Side-chain replacements in a minibinder against RuvC

The target is the crossover junction endodeoxyribonuclease RuvC from Myxococcota: MRILGVDPGTLHLGWGLVDSAGNRMRHVAHGVIDLNAKEHLATRLDQMERELSAVIREFRPEGGSVETLFFHKDPQAASKLGHARGVVLFTLARAGLPVFEYAPTKVKQTVTGRGRADKKQVAMMIRTLFALERPPKSDAADALALAVTHLRRAPLDAMLQANPALRPKKTSRRSPPARKKSL

The starting binder is: MRDRYAYVEVHEFERTDGSPPLFVILLERSGPDGLSVDRFIVEVNSAADAERVVDAFEAAARQ

The two are predicted to dock like this:
Amino acid sequence: MRILGVDPGTLHLGWGLVDSAGNRMRHVAHGVIDLNAKEHLATRLDQMERELSAVIREFRPEGGSVETLFFHKDPQAASKLGHARGVVLFTLARAGLPVFEYAPTKVKQTVTGRGRADKKQVAMMIRTLFALERPPKSDAADALALAVTHLRRAPLDAMLQANPALRPKKTSRRSPPARKKSL
Amino acid sequence: MRDRYAYVEVHEFERTDGSPPLFVILLERSGPDGLSVDRFIVEVNSAADAERVVDAFEAAARQ
Repeated sequence: MRILGVDPGTLHLGWGLVDSAGNRMRHVAHGVIDLNAKEHLATRLDQMERELSAVIREFRPEGGSVETLFFHKDPQAASKLGHARGVVLFTLARAGLPVFEYAPTKVKQTVTGRGRADKKQVAMMIRTLFALERPPKSDAADALALAVTHLRRAPLDAMLQANPALRPKKTSRRSPPARKKSL
Repeated sequence: MRDRYAYVEVHEFERTDGSPPLFVILLERSGPDGLSVDRFIVEVNSAADAERVVDAFEAAARQ
């Protein structure tokens, strides 16, 4: 199963692709769609749709993972983010892809163990997870984190759906430990 | 061996009928090619069994 994570923005859109096949999860690709701040919003949204559709066409994901819309004190910033997210959702739906949504704090907790992790911490954890030579750019790292979040959560969610008599009680995590590789 | 990454997540679930809890253990480690992550899901019915599974996984990861 190949999942496309998308981190929407009106100037930068992060995207990331992760495969899950059998018992294996693998990084496929990631990138950032850069939009020109000097262009009108409508022009930027049009470019976003075209470039995101090209990513979908090239990599043929089977689902999209996106961040849930979050309220801000700044209504103008919230509105701009809503426009970008609307284009992303439309693009995924037009491609026939199921869309999965995750809260920002859930994504950060799932990937780093900290609900308030900063973008640098997320990027470093994504680098460690996939043994990348360098951390991805933050928007791409957030997009990869959305794909990872879905792939970690989907088996548990499927089990709970199949067995409504189960009630979650406790989750314990161990962070990726420092390995004694140098011995 | 390329054990660059290991991750353990233990989920405990109660059952509504009062039977023993379910433990679902998500285990992840660096795959043999160094570019992938191997993932395992194990189900057990006690905290003691869950701890044994985690201990065995971590011991294998250190080798």

All structures and binding effects are computed rather than measured, and may be mistaken.

Round 1. E9H/V10S/H11W/G34Y alters the binder's first strand and a loop. E9 forms a salt bridge with target R173, V10 pairs with the backbone of target S172, H11 contacts target L156 and T171, and G34 grazes target A131. Predicted binding is reduced, and the start remains the running best. No reliable complex emerges; the lost charge pair or tryptophan's bulk may be responsible.

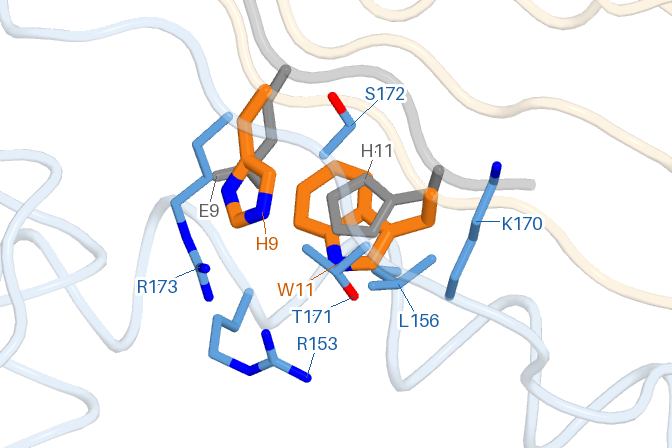
E9H and H11W near target L156, T171 and R173, with old side chains gray, new ones orange and target residues blue. Only one of the repeated predictions is pictured each time, with dashes for its possible hydrogen bonds; the description keeps to bonds found in a majority of the models.

Round 2. L26Q/A61V changes a second-strand residue that grazes target R152 and a helix residue that grazes target R179. Predicted binding is improved, and both replacements are kept. Q26 hydrogen-bonds to the backbone of target R152 and rests against target L156, while V61 makes no lasting contact. The new amide bond is the likelier cause, though it is not tested alone.

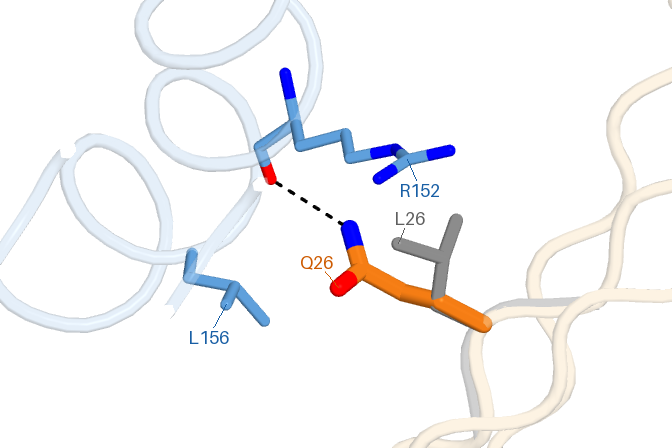
L26Q with target R152 and L156.

Round 3. Y7L/E28S replaces a tyrosine lying against target R152 and R173 and a glutamate salt-bridged to target R152. The pair reduces predicted binding. L7 contacts target L129 instead, and S28 offers target R152 only a hydrogen bond. That arginine probably prefers an aromatic face and a negative charge.

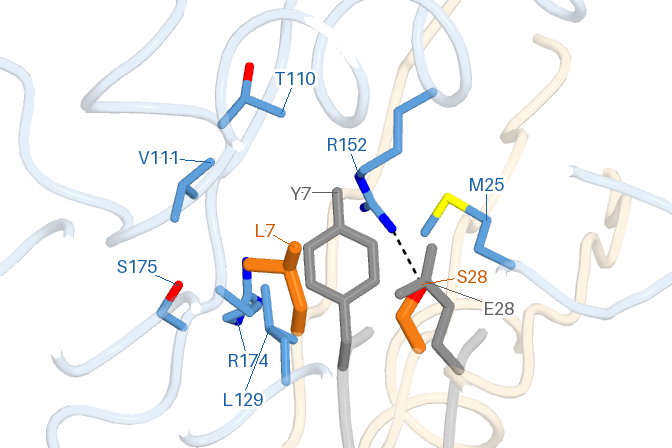
Y7L and E28S with target L129 and R152.

Round 4. In V8A/L22F/L35Q, the original V8 pairs with and leans on target R174, L22 contacts target L166, and loop residue L35 skims target R26 and F130. Predicted binding is sharply reduced. No dependable pose is found. Alanine favors strands less than valine and may loosen the pairing, but the three effects cannot be separated.

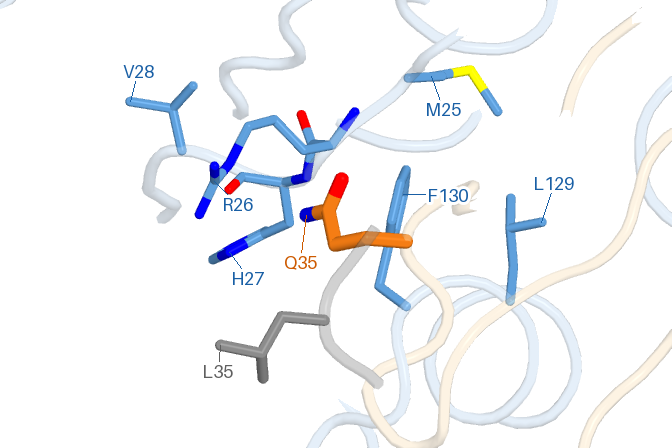
L35Q, overlaid on the earlier design's pose, with target R26 and F130.

Round 5. H11Y/F13D acts on the first strand, where H11 hydrogen-bonds to target T171 and F13 nestles among target L160, L166, R167 and P168. The result is greatly reduced predicted binding, without a credible complex. Aspartate likely suits this largely nonpolar patch poorly, and tyrosine may crowd position 11.

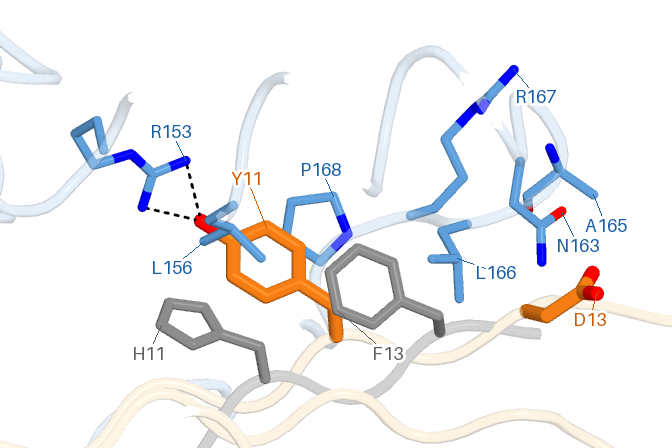
H11Y and F13D with target L156, L166, R167 and P168.

Round 6. E9L/E14M removes two first-strand acids: E9 touches target T171, and E14 pairs with the backbone of target R167. Predicted binding is reduced. L9 contacts target T171 and R173, while M14 keeps the pairing and reaches target K169. The contacts show no obvious loss, so weaker attraction to this basic stretch is a possible explanation.

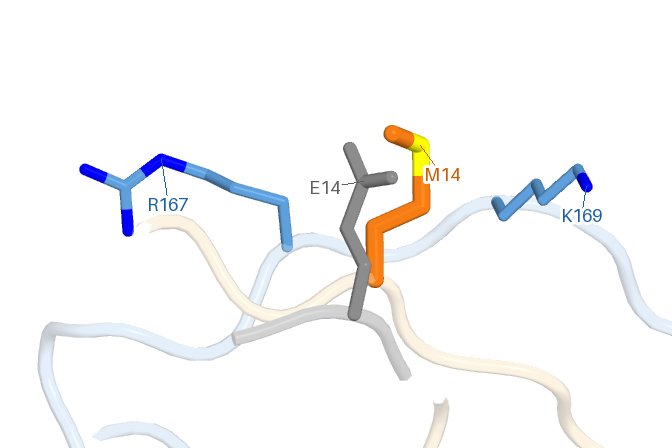
E14M with target R167 and K169.

Round 7. L22F/R39E/I41V spans the second and third strands. L22 contacts target L166, R39 engages target S20, N23, M25 and L151, and I41 rests on target P155. Here predicted binding is reduced. F22 adds target M159 in an intact complex, suggesting it does not alone explain round 4. E39 gains a bond to the target M25 backbone but loses that to target L151, and the shorter V41 loses target P155; either loss could matter.

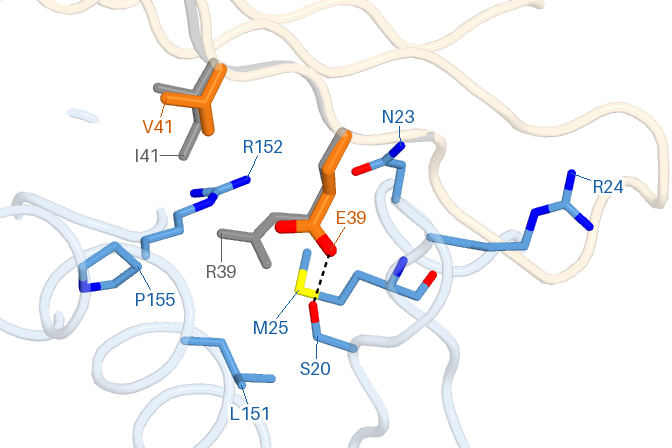
R39E and I41V with target S20, N23, M25, L151 and P155.

Round 8. E14F/V54Q changes the residue paired with target R167 and a helix valine touching target R174. Predicted binding is essentially unchanged, and the running best stands. F14 keeps the backbone pairing and lies along target R167, P168 and K169, while Q54 hydrogen-bonds to target R174. These additions may merely offset the lost negative charge.

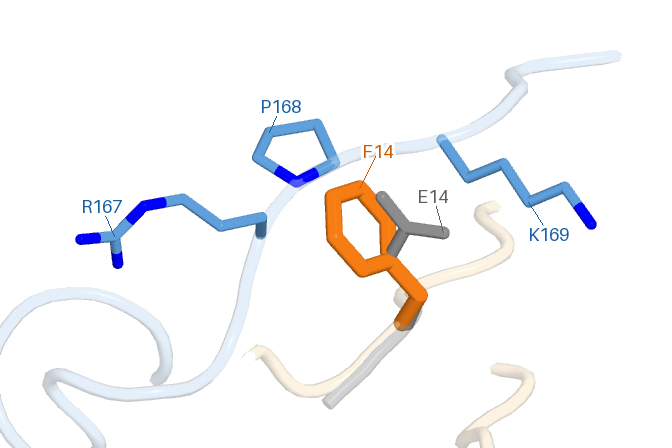
E14F with target R167, P168 and K169.

Round 9. E14T/L22A/E28R/S36E replaces the binder's partners for target R167, L166, R152 and R24, respectively. Predicted binding is strongly reduced, and no pose is trustworthy. Plausibly, R28 repels target R152 and A22 is too small to cover target L166.

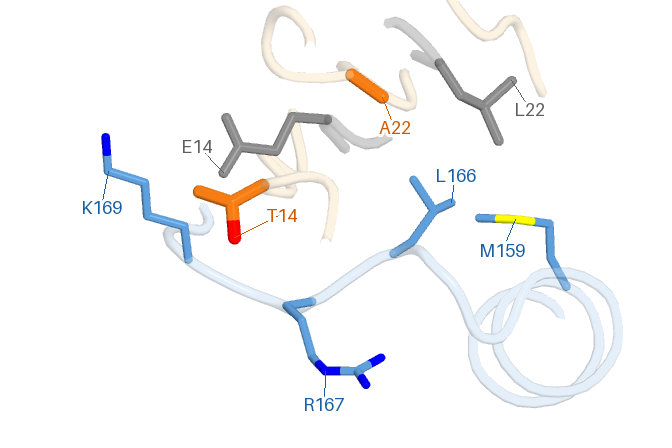
E14T and L22A with target M159, L166, R167 and K169.

Round 10. H11N/E12D shortens two first-strand residues. H11 contacts target L156 and T171, while E12 pairs with the backbone of target K169 and K170 and forms a salt bridge with the former. This improves predicted binding, and both enter the running best. N11 keeps the hydrogen bond to target T171, and D12 keeps the pairing but not the salt bridge. Binder E9 gains salt bridges with target R153 and R173, perhaps because smaller neighbors let the strand settle differently.

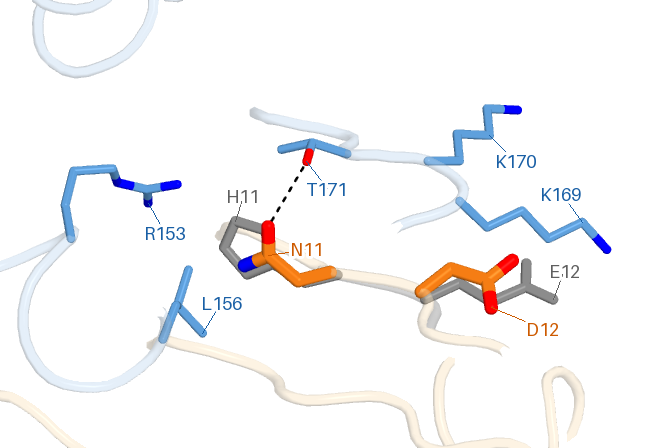
H11N and E12D with target L156, K169, K170 and T171.

Round 11. D3Q/Y5F/S30P/D38E includes two residues without lasting target contacts, D3 and S30. Loop residue Y5 touches target T128 and L129 and hydrogen-bonds to target R152, and D38 forms a salt bridge with target R24. Predicted binding is improved, so all four are carried forward. F5 keeps only the packing, P30 makes no steady contact, and Q3 and E38 merely brush the target. Binder S36 and V37 gain contacts with target R24 and F130, respectively, but the cause of the improvement is unclear.

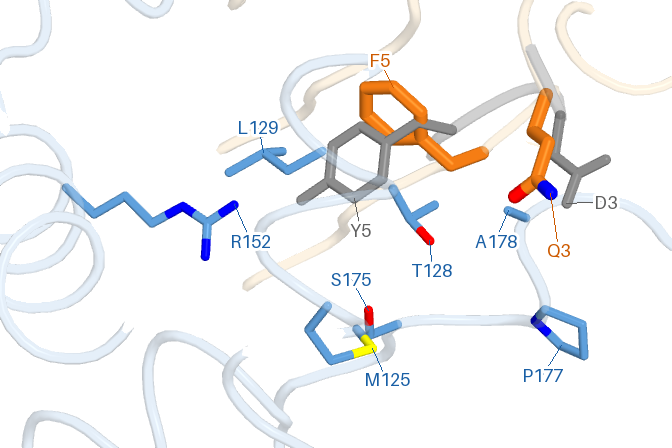
D3Q and Y5F with target T128, L129, R152 and A178.

Round 12. Y7R/V8I alters the tyrosine against target R152 and the valine paired with target R174. Predicted binding is reduced by a wide margin. No convincing complex forms, possibly because R7 brings positive charge beside an arginine; I8 may also contribute.

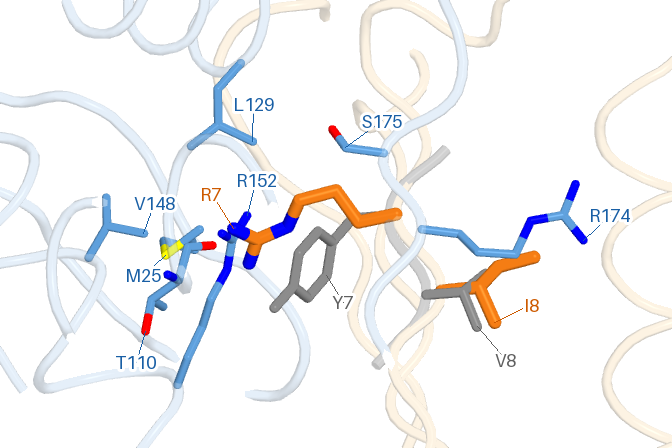
Y7R and V8I, overlaid on the earlier design's pose, with target R152 and R174.

Round 13. Q26E/E38K changes the glutamine bonded to the target R152 backbone and a glutamate skimming target N23 and R24. Together they greatly reduce predicted binding. E26 gains a salt bridge with target R153 but lacks the amide that could donate to a backbone carbonyl. K38 may also be repelled by target R24, and binder R2 loses contact with target L129 and A131.

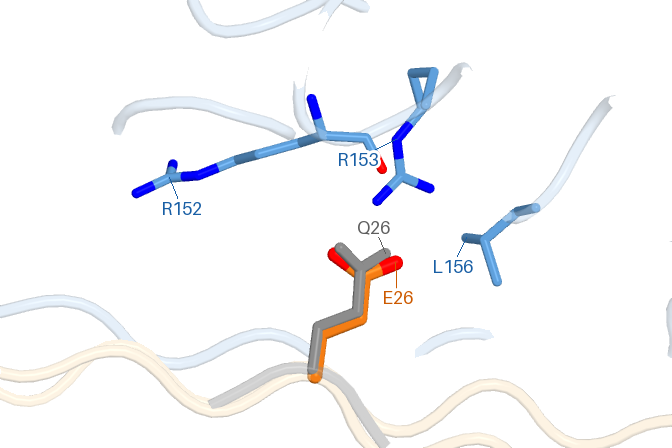
Q26E with target R152, R153 and L156.

Round 14. V10H/E28Y replaces the valine paired with target S172 and the glutamate bridging to target R152. Predicted binding is much reduced. The binder shifts: H10 bonds to target R153 instead, Y28 reaches target T110, V111 and L129, and binder Y7 leaves target R152. The new contacts apparently cannot make up for the lost pairing and salt bridge.

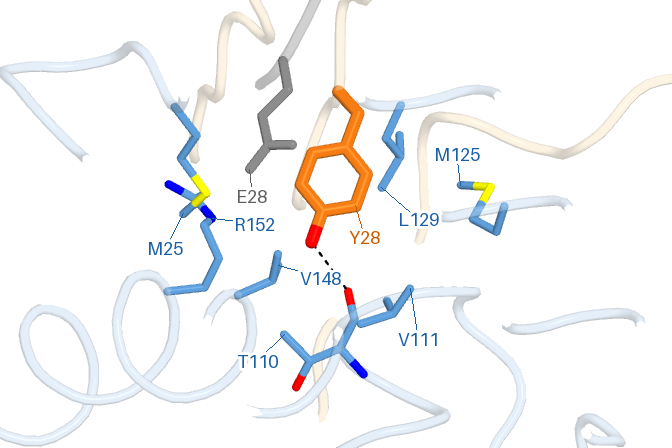
E28Y with target T110, V111, L129 and R152.

Round 15. E28D/E43D shortens the acid bridging to target R152 and a third-strand acid touching target M159. Predicted binding is reduced. D28 keeps the salt bridge, but D43 hardly reaches target M159, and binder R2 loses its bond to target L129. Reach, as well as charge, may matter.

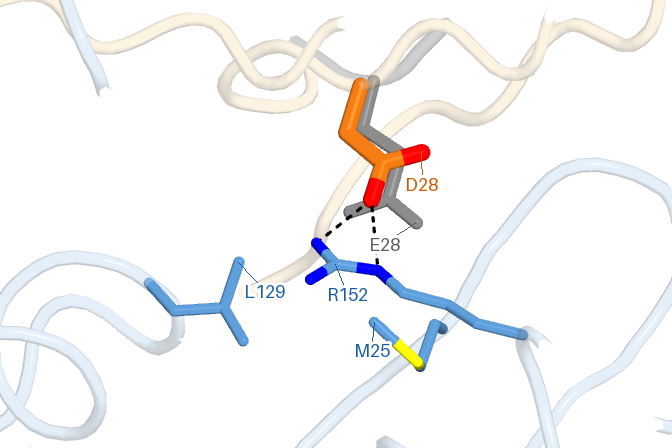
E28D with target M25, L129 and R152.

Round 16. In I41R/E43L/E58H, the original I41 touches target P155, E43 touches target M159, and helix residue E58 forms a salt bridge with target R174. The combination improves predicted binding and becomes the running best. R41 and L43 only graze their former partners, suggesting those contacts are dispensable. H58 lies against target R174 and P176, and binder V8 and V10 gain packing on target R174. A closer fit there may outweigh the lost salt bridges, including that from binder E9 to target R173.

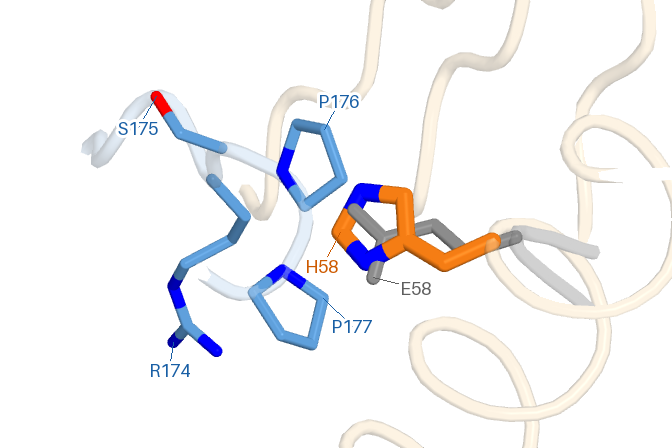
E58H with target R174 and P176.

The best design overall combines rounds 2, 10, 11 and 16, and its predicted binding is greatly improved over the start: MRQRFAYVEVNDFERTDGSPPLFVIQLERPGPDGLSVERFRVLVNSAADAERVVDAFHAAVRQ

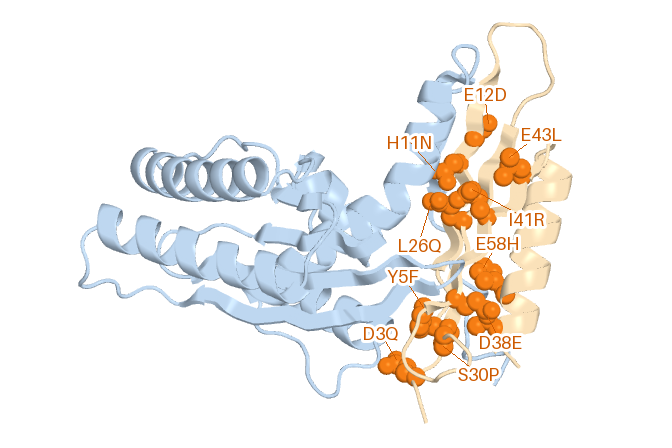
The final complex, with the target pale blue, the binder pale orange and side chains that differ from the start as orange spheres.

The predictions favor a binder that pairs backbones with two target segments: binder positions 8 to 16 run along target A165 to R174, and binder V37 and R39 pair with target M25 and N23. Nonpolar binder side chains cover the nearby patches, with F13 on target L160 and P168, L22 on target L166, V24 on target L156 and M159, and F5 and V37 on target L129.

Around target R152, the models prefer an aromatic ring at binder position 7, a neutral amide at 26 and glutamate at 28. They also favor a small polar residue at 11 for target T171, acids at 9 and 38 for target R153 and R24, and packing from the binder's helix around target R174 and P176.

Because replacements are tested in groups, the cautions are inferences. The predictions argue against large aromatics at binder position 11, charge at 13, positive residues at 7, 28 or 38, and trading backbone hydrogen bonds for extra side-chain contacts.